How does a small helical protein grip a surface where nonpolar side chains sit among charged groups and exposed loop backbone? It has to cover the greasy parts while giving partners to the polar groups it takes away from water. That is the problem posed by this site on a ferredoxin-like protein from Rhizobium leguminosarum.

Target sequence: MKATTIERIEDKLYQNRYLVDTRRPHITVRPHRSPSPSLLALTQICPAKCYEVNEIGQVAIVSDGCLECGTCRVLAEASGDIKWNYPRGGFGVLFKFG

Starting minibinder, 80 residues: HSPEERRRYRAFAEGTLDSLRNMRRLGFSRETARKLVSLFIRRIALKFGVSERETLRYMLRKARKDPELHRFFKEVFGLQ

Co-folded model of the target and the binder:
């Protein structure tokens, strides 16, 4: 993964004041023939191992055990590689707990 | 916590260690790795009602089986 891609990740994380949302998103992966570097990174970085490369070389969601950390949203939503959808069309604002 | 909740907690913490190992292999800076692992620890702690400090301690203990990962983890968090 190129240094420019890593620097962009760092900028996104710094600029995002992460809002903890306790509602579970419905996450979809954009159809693709070959995965982008951002999608491939999710298979390596997601702590819940929600993403895997399947037998035809595409990234797919393979687990509903999402930690809801928002890392994949930061890495891959703006590019259109994934989409976070909340059940009621928005997110609850929940700051830090305990 | 139930045995199932404890198993899930451990799986997330160990998955976070795997992420850190992969970040090192992929060439992420220590600052980026710290920010991501800190975020993951916070989410785990919130989800399971366990302190971030306790989660960090657990992960450091499990990382001892892999000396390169353990050293990198300590470097990332500025531990001695």
């Amino acid at each position: 993964m190129k240094a420019t891609t890593i620097e962009r990740i760092e900028d996104k994380l710094y600029q995002n004041r992460y809002l903890v949302d306790t509602r579970r998103p419905h996450i979809t992966v954009r159809p693709h023939r070959s995965p982008s570097p951002s999608l491939l990174a999710l298979t390596q970085i997601c702590p819940a191992k929600c993403y895997e490369v399947n037998e035809i070389g595409q990234v797919a969601i393979v687990s509903d055990g999402c930690l809801e950390c928002g890392t994949c949203r930061v890495l891959a939503e703006a590019s259109g590689d994934i989409k976070w959808n909340y059940p009621r069309g928005g997110f609850g604002v929940l700051f830090k707990f305990g | 916590h139930s045995p199932e909740e404890r198993r899930r907690y451990r799986a997330f913490a160990e998955g976070t260690l795997d992420s850190l190992r992969n970040m090192r292999r992929l060439g992420f800076s220590r600052e980026t790795a710290r920010k991501l692992v800190s975020l993951f620890i916070r989410r785990i702690a919130l989800k399971f009602g366990v302190s971030e400090r306790e989660t960090l301690r657990y992960m450091l203990r499990k990382a001892r089986k892999d000396p390169e990962l353990h050293r990198f983890f300590k470097e990332v968090f500025g531990l001695q």

At the start, the binder's first helix lies along the target's stretch from Gln44 to Lys49, and its second helix meets the target loop holding Leu67, Glu68 and Cys69. All structures and outcomes here are computed predictions, and none is confirmed by experiment. Each variant is built on the current lead and compared with it, and every substitution is in the binder.

## Positions 12, 31, 32 and 40

What comes of glutamine in place of Phe12, arginine in place of Glu31, leucine in place of Thr32 and tryptophan in place of Phe40? The set is favored by the calculation and becomes the current lead.

On the second helix, Trp40 keeps phenylalanine's contacts with target Pro47 and Cys69, reaches target Ile45, and hydrogen-bonds to target Thr71, which phenylalanine's ring cannot do. On the first helix, Gln12 trades some packing for a hydrogen bond to the backbone of target Pro47. Leu32 loses threonine's bond to target Glu10, and position 31 stays out of steady contact. The pose also shifts, so no single substitution can take the credit.

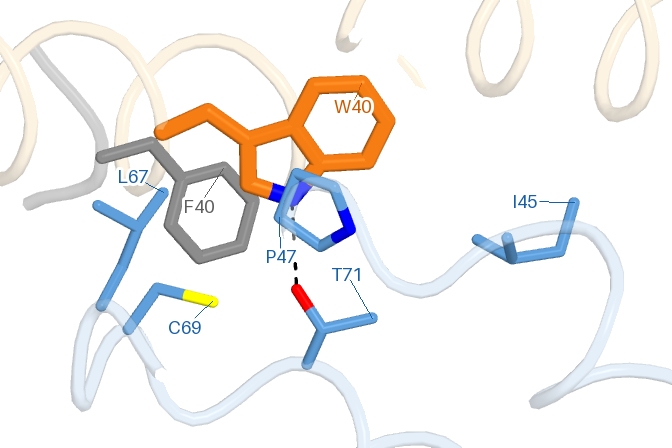
Tryptophan (orange) in place of Phe40 (gray), with target Ile45, Pro47, Leu67, Cys69 and Thr71 in blue. These views use one predicted model apiece and draw its polar contacts as dashes; a bond that most other predictions lack is treated as absent in the text.

## Position 15

What about isoleucine in place of Gly15? The calculation favors it, and it is carried forward. Glycine, on the first helix, only grazes target Pro47 and Lys49, whereas isoleucine rests against that lysine. The gain may come from covering lysine's hydrocarbon stem, from steadying the helix by removing a flexible glycine, or both.

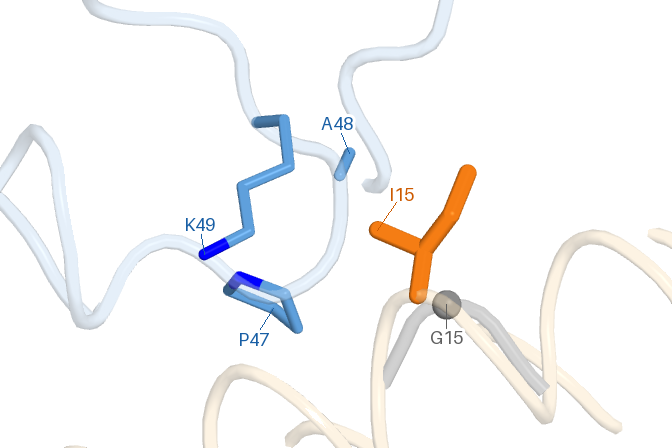
Isoleucine in place of Gly15, beside target Pro47, Ala48 and Lys49.

## Position 43

How does histidine in place of Arg43 fare? The result is neutral, and the current lead keeps arginine. From the second helix, Arg43 forms a salt bridge with target Glu68 and a hydrogen bond to the backbone of target Leu67. Histidine loses both but still lies against target Glu68 and Cys69. New packing by binder Leu26 and Lys35 may offset the loss.

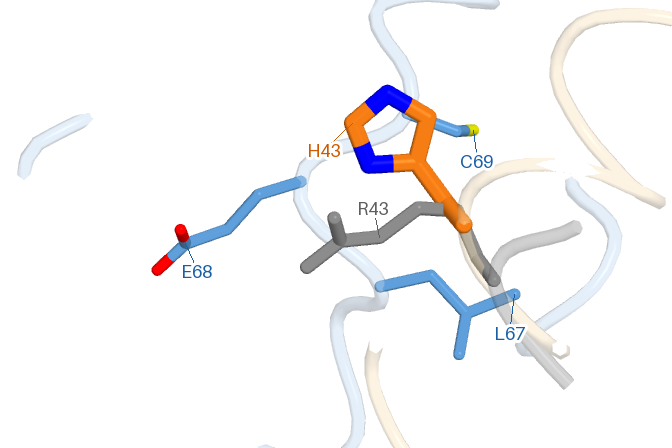
Histidine in place of Arg43, with target Leu67, Glu68 and Cys69.

## Position 36

What happens with histidine in place of Leu36? This variant is disfavored by the calculation. Leucine, on the second helix, sits against target Thr71 and Val74. Histidine hydrogen-bonds to target Thr71 and the backbone of target Ile45, but the pose shifts and binder Gln12, Ile15 and Ser19 each lose a contact. The polar ring seems to find its partners at the expense of the first helix.

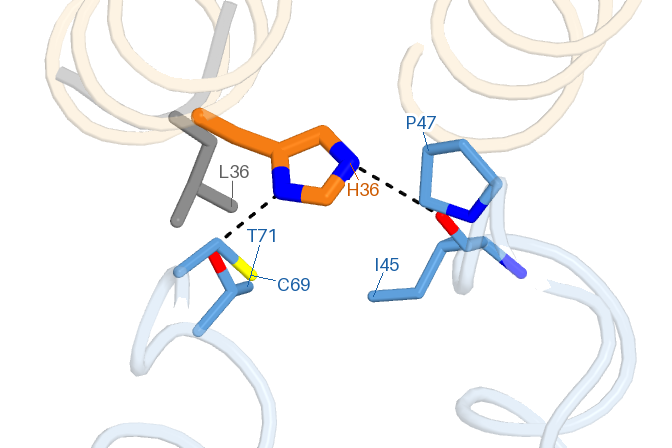
Histidine in place of Leu36 near target Ile45, Pro47 and Thr71, with the old binder laid onto the new pose.

## Position 40

What follows from leucine in place of Trp40? The calculation strongly disfavors it, so tryptophan stays. Leucine still touches the target's Pro47, Cys69 and Thr71, but its side chain cannot hydrogen-bond to the threonine. Binder Gln12 and Ile15 also lose contacts. Both the breadth of tryptophan's ring and its NH donor plausibly matter here.

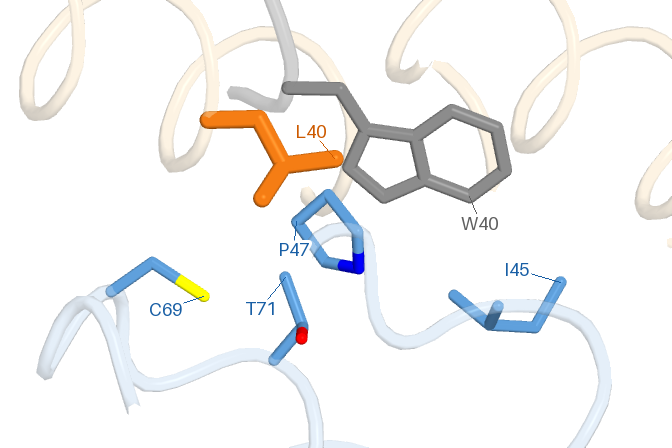
Leucine in place of Trp40, among target Ile45, Pro47, Cys69 and Thr71.

## Position 25

What does glutamine in place of Arg25 do? The calculation is indifferent, and the current lead stands. Arginine, on the first helix, hydrogen-bonds to target Gln44, while glutamine finds no lasting partner. That bond appears dispensable, although new contacts from binder Arg6 and Arg7 could mask a cost.

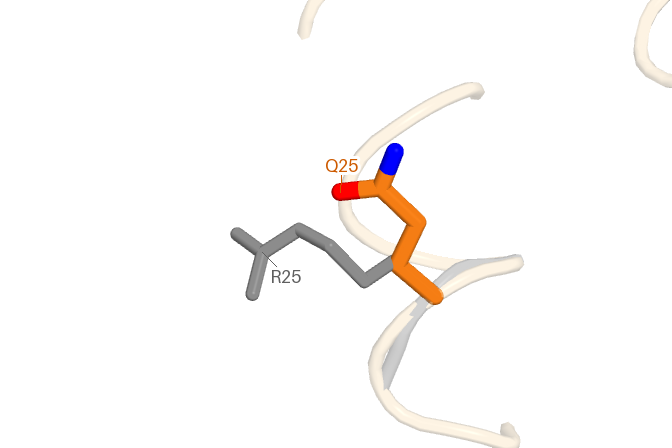
Glutamine in place of Arg25, with the old binder laid onto the new pose and no target residue near enough to draw.

## Positions 12, 15, 40 and 47

How does the design respond to tyrosine in place of Gln12, glutamate in place of Ile15, tyrosine in place of Trp40 and threonine in place of Lys47? The combination is strongly disfavored, and none of it is kept.

Tyr12 bonds to the target backbone at Gly65, where glutamine bonds at Pro47. Glu15 forms a salt bridge with target Lys49, Tyr40 keeps a bond to target Thr71, and Thr47 reaches target Leu94 and Lys96. Elsewhere, binder Ser19 loses a backbone partner and Arg43 its salt bridge. These contacts do not explain so large a drop or single out its cause.

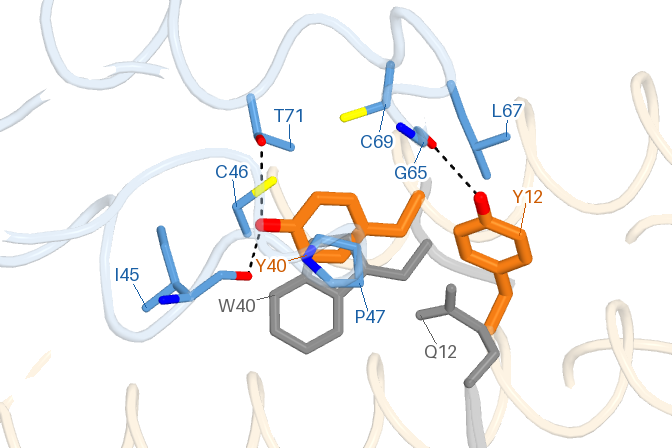
Tyrosine in place of both Trp40 and Gln12, with target Ile45, Pro47, Gly65, Leu67, Cys69 and Thr71.

## Positions 15, 22, 26 and 28

What comes of phenylalanine in place of Ile15, glutamate in place of Asn22, methionine in place of Leu26 and isoleucine in place of Phe28? Together they are disfavored by the calculation and are dropped.

Phe15 still meets target Lys49, and Met26 gains packing against target Ala41 and Ile45. However, Glu22 lacks asparagine's hydrogen bond to the backbone of target Gln44, and Ile28, in the loop between the helices, no longer reaches target Leu75. Either loss could contribute.

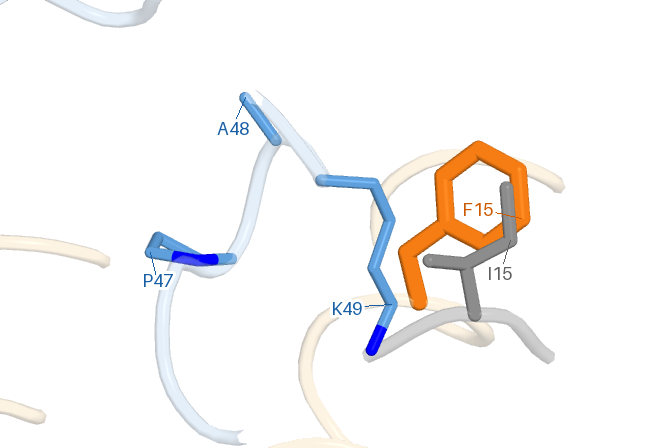
Phenylalanine in place of Ile15, beside target Pro47, Ala48 and Lys49.

## Position 5

What about aspartate in place of Glu5? It is neither favored nor disfavored, and glutamate remains. Neither residue holds a contact with the target from this spot early in the first helix, which probably explains why a shorter side chain of the same charge is tolerated.

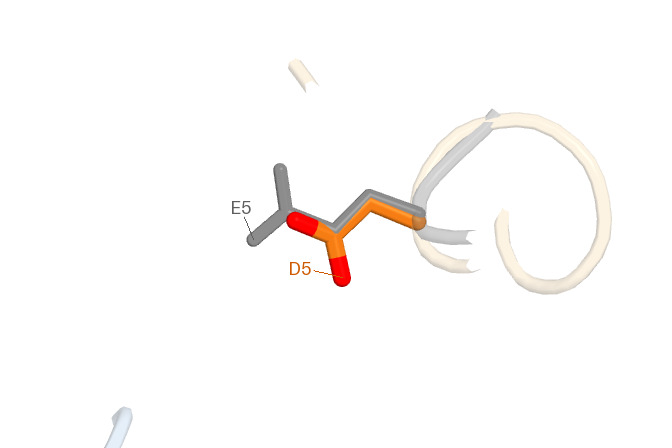
Aspartate in place of Glu5, with the old binder laid onto the new pose and no target residue within drawing range.

## Position 36 again

How does alanine in place of Leu36 fare? The calculation disfavors it. Alanine only brushes target Thr71 and falls short of target Val74, and the pose shifts. Since both a small residue and a polar ring move the binder, leucine's nonpolar bulk likely helps to seat it.

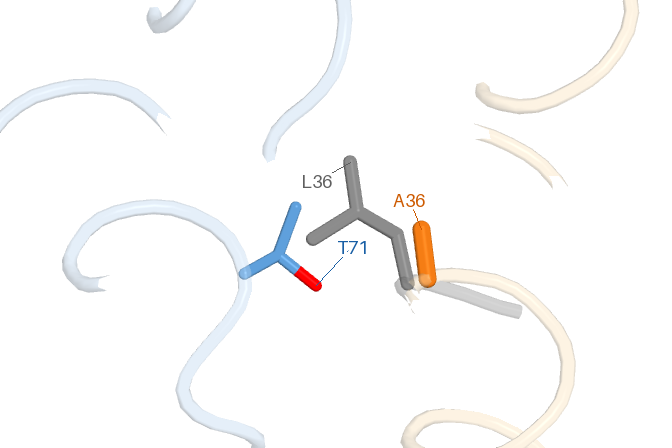
Alanine in place of Leu36 near target Thr71, with the old binder laid onto the new pose.

## Position 22

What happens with tyrosine in place of Asn22? It is disfavored by the calculation, and asparagine stays on the first helix. Tyrosine still touches and hydrogen-bonds to target Gln44, but the bond to that residue's backbone is gone. Binder Phe28 also loses contact with target Ile45. The long ring may be unable to match the geometry of the short amide.

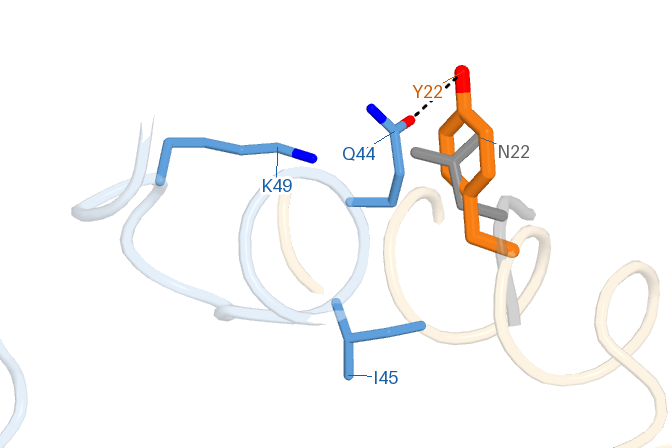
Tyrosine in place of Asn22, with target Gln44, Ile45 and Lys49.

## Position 22 again

What does isoleucine in place of Asn22 do? This variant is strongly disfavored. Isoleucine presses against target Gln44 and Ile45 but has no side-chain donor, and binder Ile15, Ser19 and Arg25 lose contacts. Glutamate, tyrosine and isoleucine all forfeit the bond to the backbone of target Gln44, which suggests that it helps hold the first helix in position.

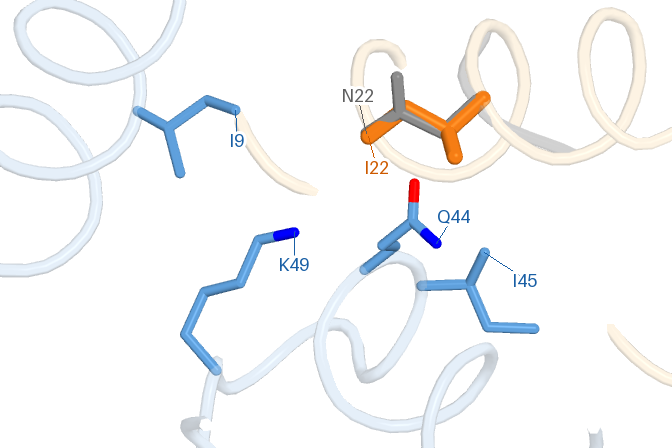
Isoleucine in place of Asn22 near target Gln44, Ile45 and Lys49, with the old binder laid onto the new pose.

## Position 40 again

What follows from histidine in place of Trp40? It is probably disfavored by the calculation, and the current lead is unchanged. Histidine preserves the packing against target Pro47 and Cys69 and the bond to target Thr71, yet binder Gln12, Ser19 and Arg43 each lose an interaction. The hydrogen bond alone may be insufficient without the larger ring.

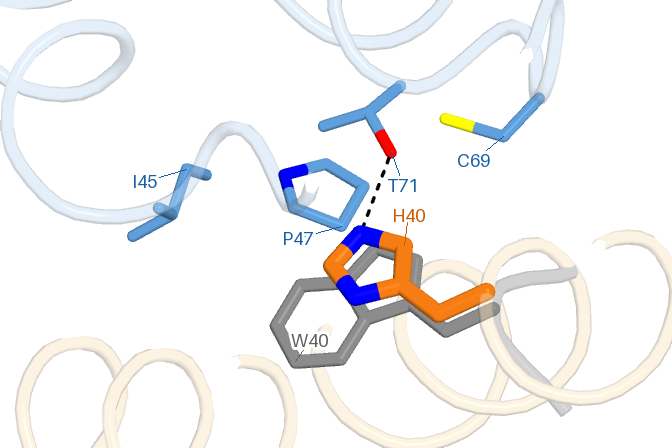
Histidine in place of Trp40 among target Ile45, Pro47, Cys69 and Thr71, with the old binder laid onto the new pose.

## Position 28

How does tyrosine in place of Phe28 fare? It is favored by the calculation and joins the current lead. Both rings lie against target Ile45 and Leu75, and the added hydroxyl shows no new hydrogen bond to the target, so the contacts leave the gain unexplained.

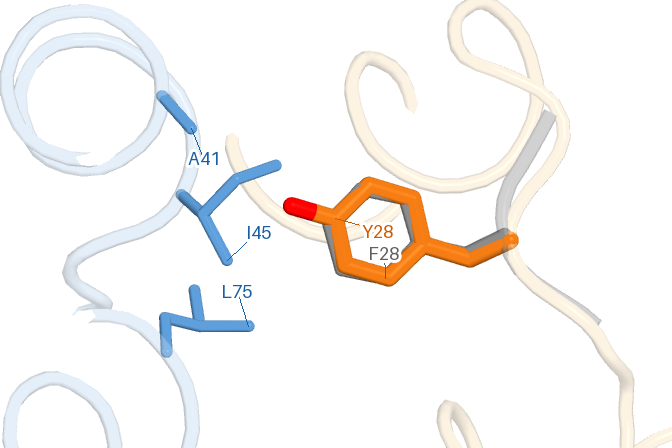
Tyrosine in place of Phe28, with target Ala41, Ile45 and Leu75.

## Position 42

What about glutamate in place of Arg42? The calculation shows no preference, and arginine is retained. Neither side chain engages the target steadily from this point on the second helix, which may be why even a reversal of charge is tolerated.

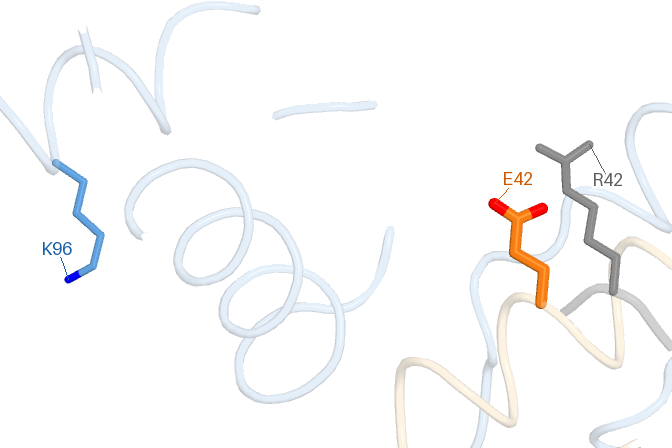
Glutamate in place of Arg42, with target Lys96.

## Position 26

What happens with methionine in place of Leu26 on its own? It comes out level with the current lead and is not adopted. Leucine, on the first helix, only skims target Gln44 and Ile45, while methionine settles against both and against target Ala41. Extra contact here brings no evident predicted benefit.

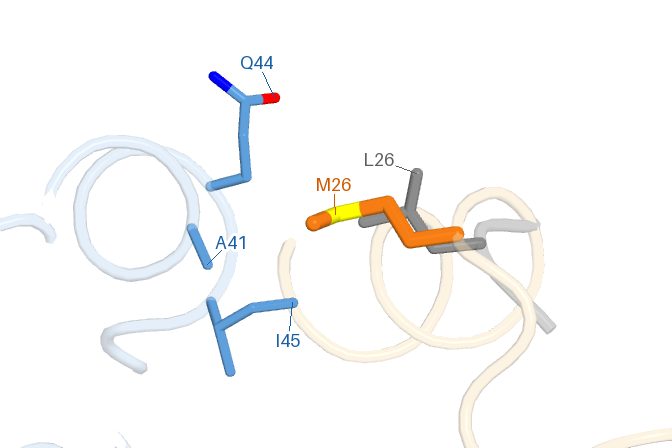
Methionine in place of Leu26, with target Ala41, Gln44 and Ile45.

## The resulting design

Which design comes out best? It is the lead carrying Gln12, Ile15, Tyr28, Arg31, Leu32 and Trp40. The calculation strongly favors it over the start, although its interface is predicted with only moderate confidence.

Final sequence: HSPEERRRYRAQAEITLDSLRNMRRLGYSRRLARKLVSLWIRRIALKFGVSERETLRYMLRKARKDPELHRFFKEVFGLQ

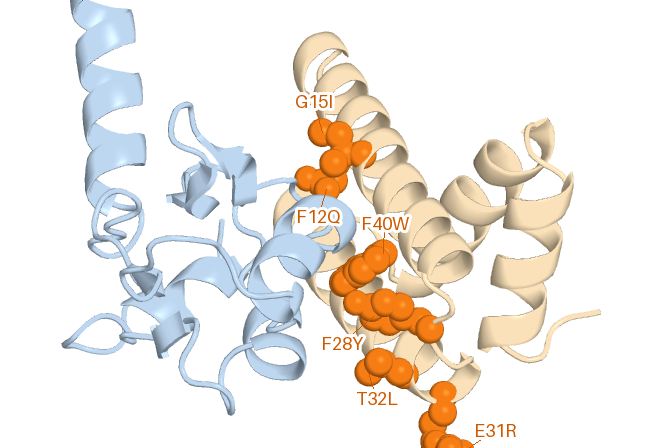
The whole final complex, with the target pale blue, the binder pale orange and the side chains that differ from the start as orange spheres.

What does this target want from a binder? On the second helix, the predictions favor a broad ring with a donor, Trp40, which covers the target's Ile45, Pro47 and Cys69 and bonds to its Thr71. Beside it, they prefer the nonpolar bulk of Leu36. Binder Leu39, Arg43 and Ile44 cover the target loop from Leu67 to Cys69, though histidine serves about as well at 43.

On the first helix, the favored design offers polar residues to the target's backbone between Gln44 and Pro47, through binder Gln12, Thr16, Ser19 and Asn22. Of these, only Asn22 is tested alone. The predictions also prefer isoleucine to glycine at 15, against target Lys49, and tyrosine to phenylalanine at 28, against target Ile45 and Leu75.

The predictions argue against shrinking Trp40, making position 36 tiny or polar, and giving up the short amide at 22. A new hydrogen bond or salt bridge is no assurance of a better prediction, especially when established contacts are lost along the way.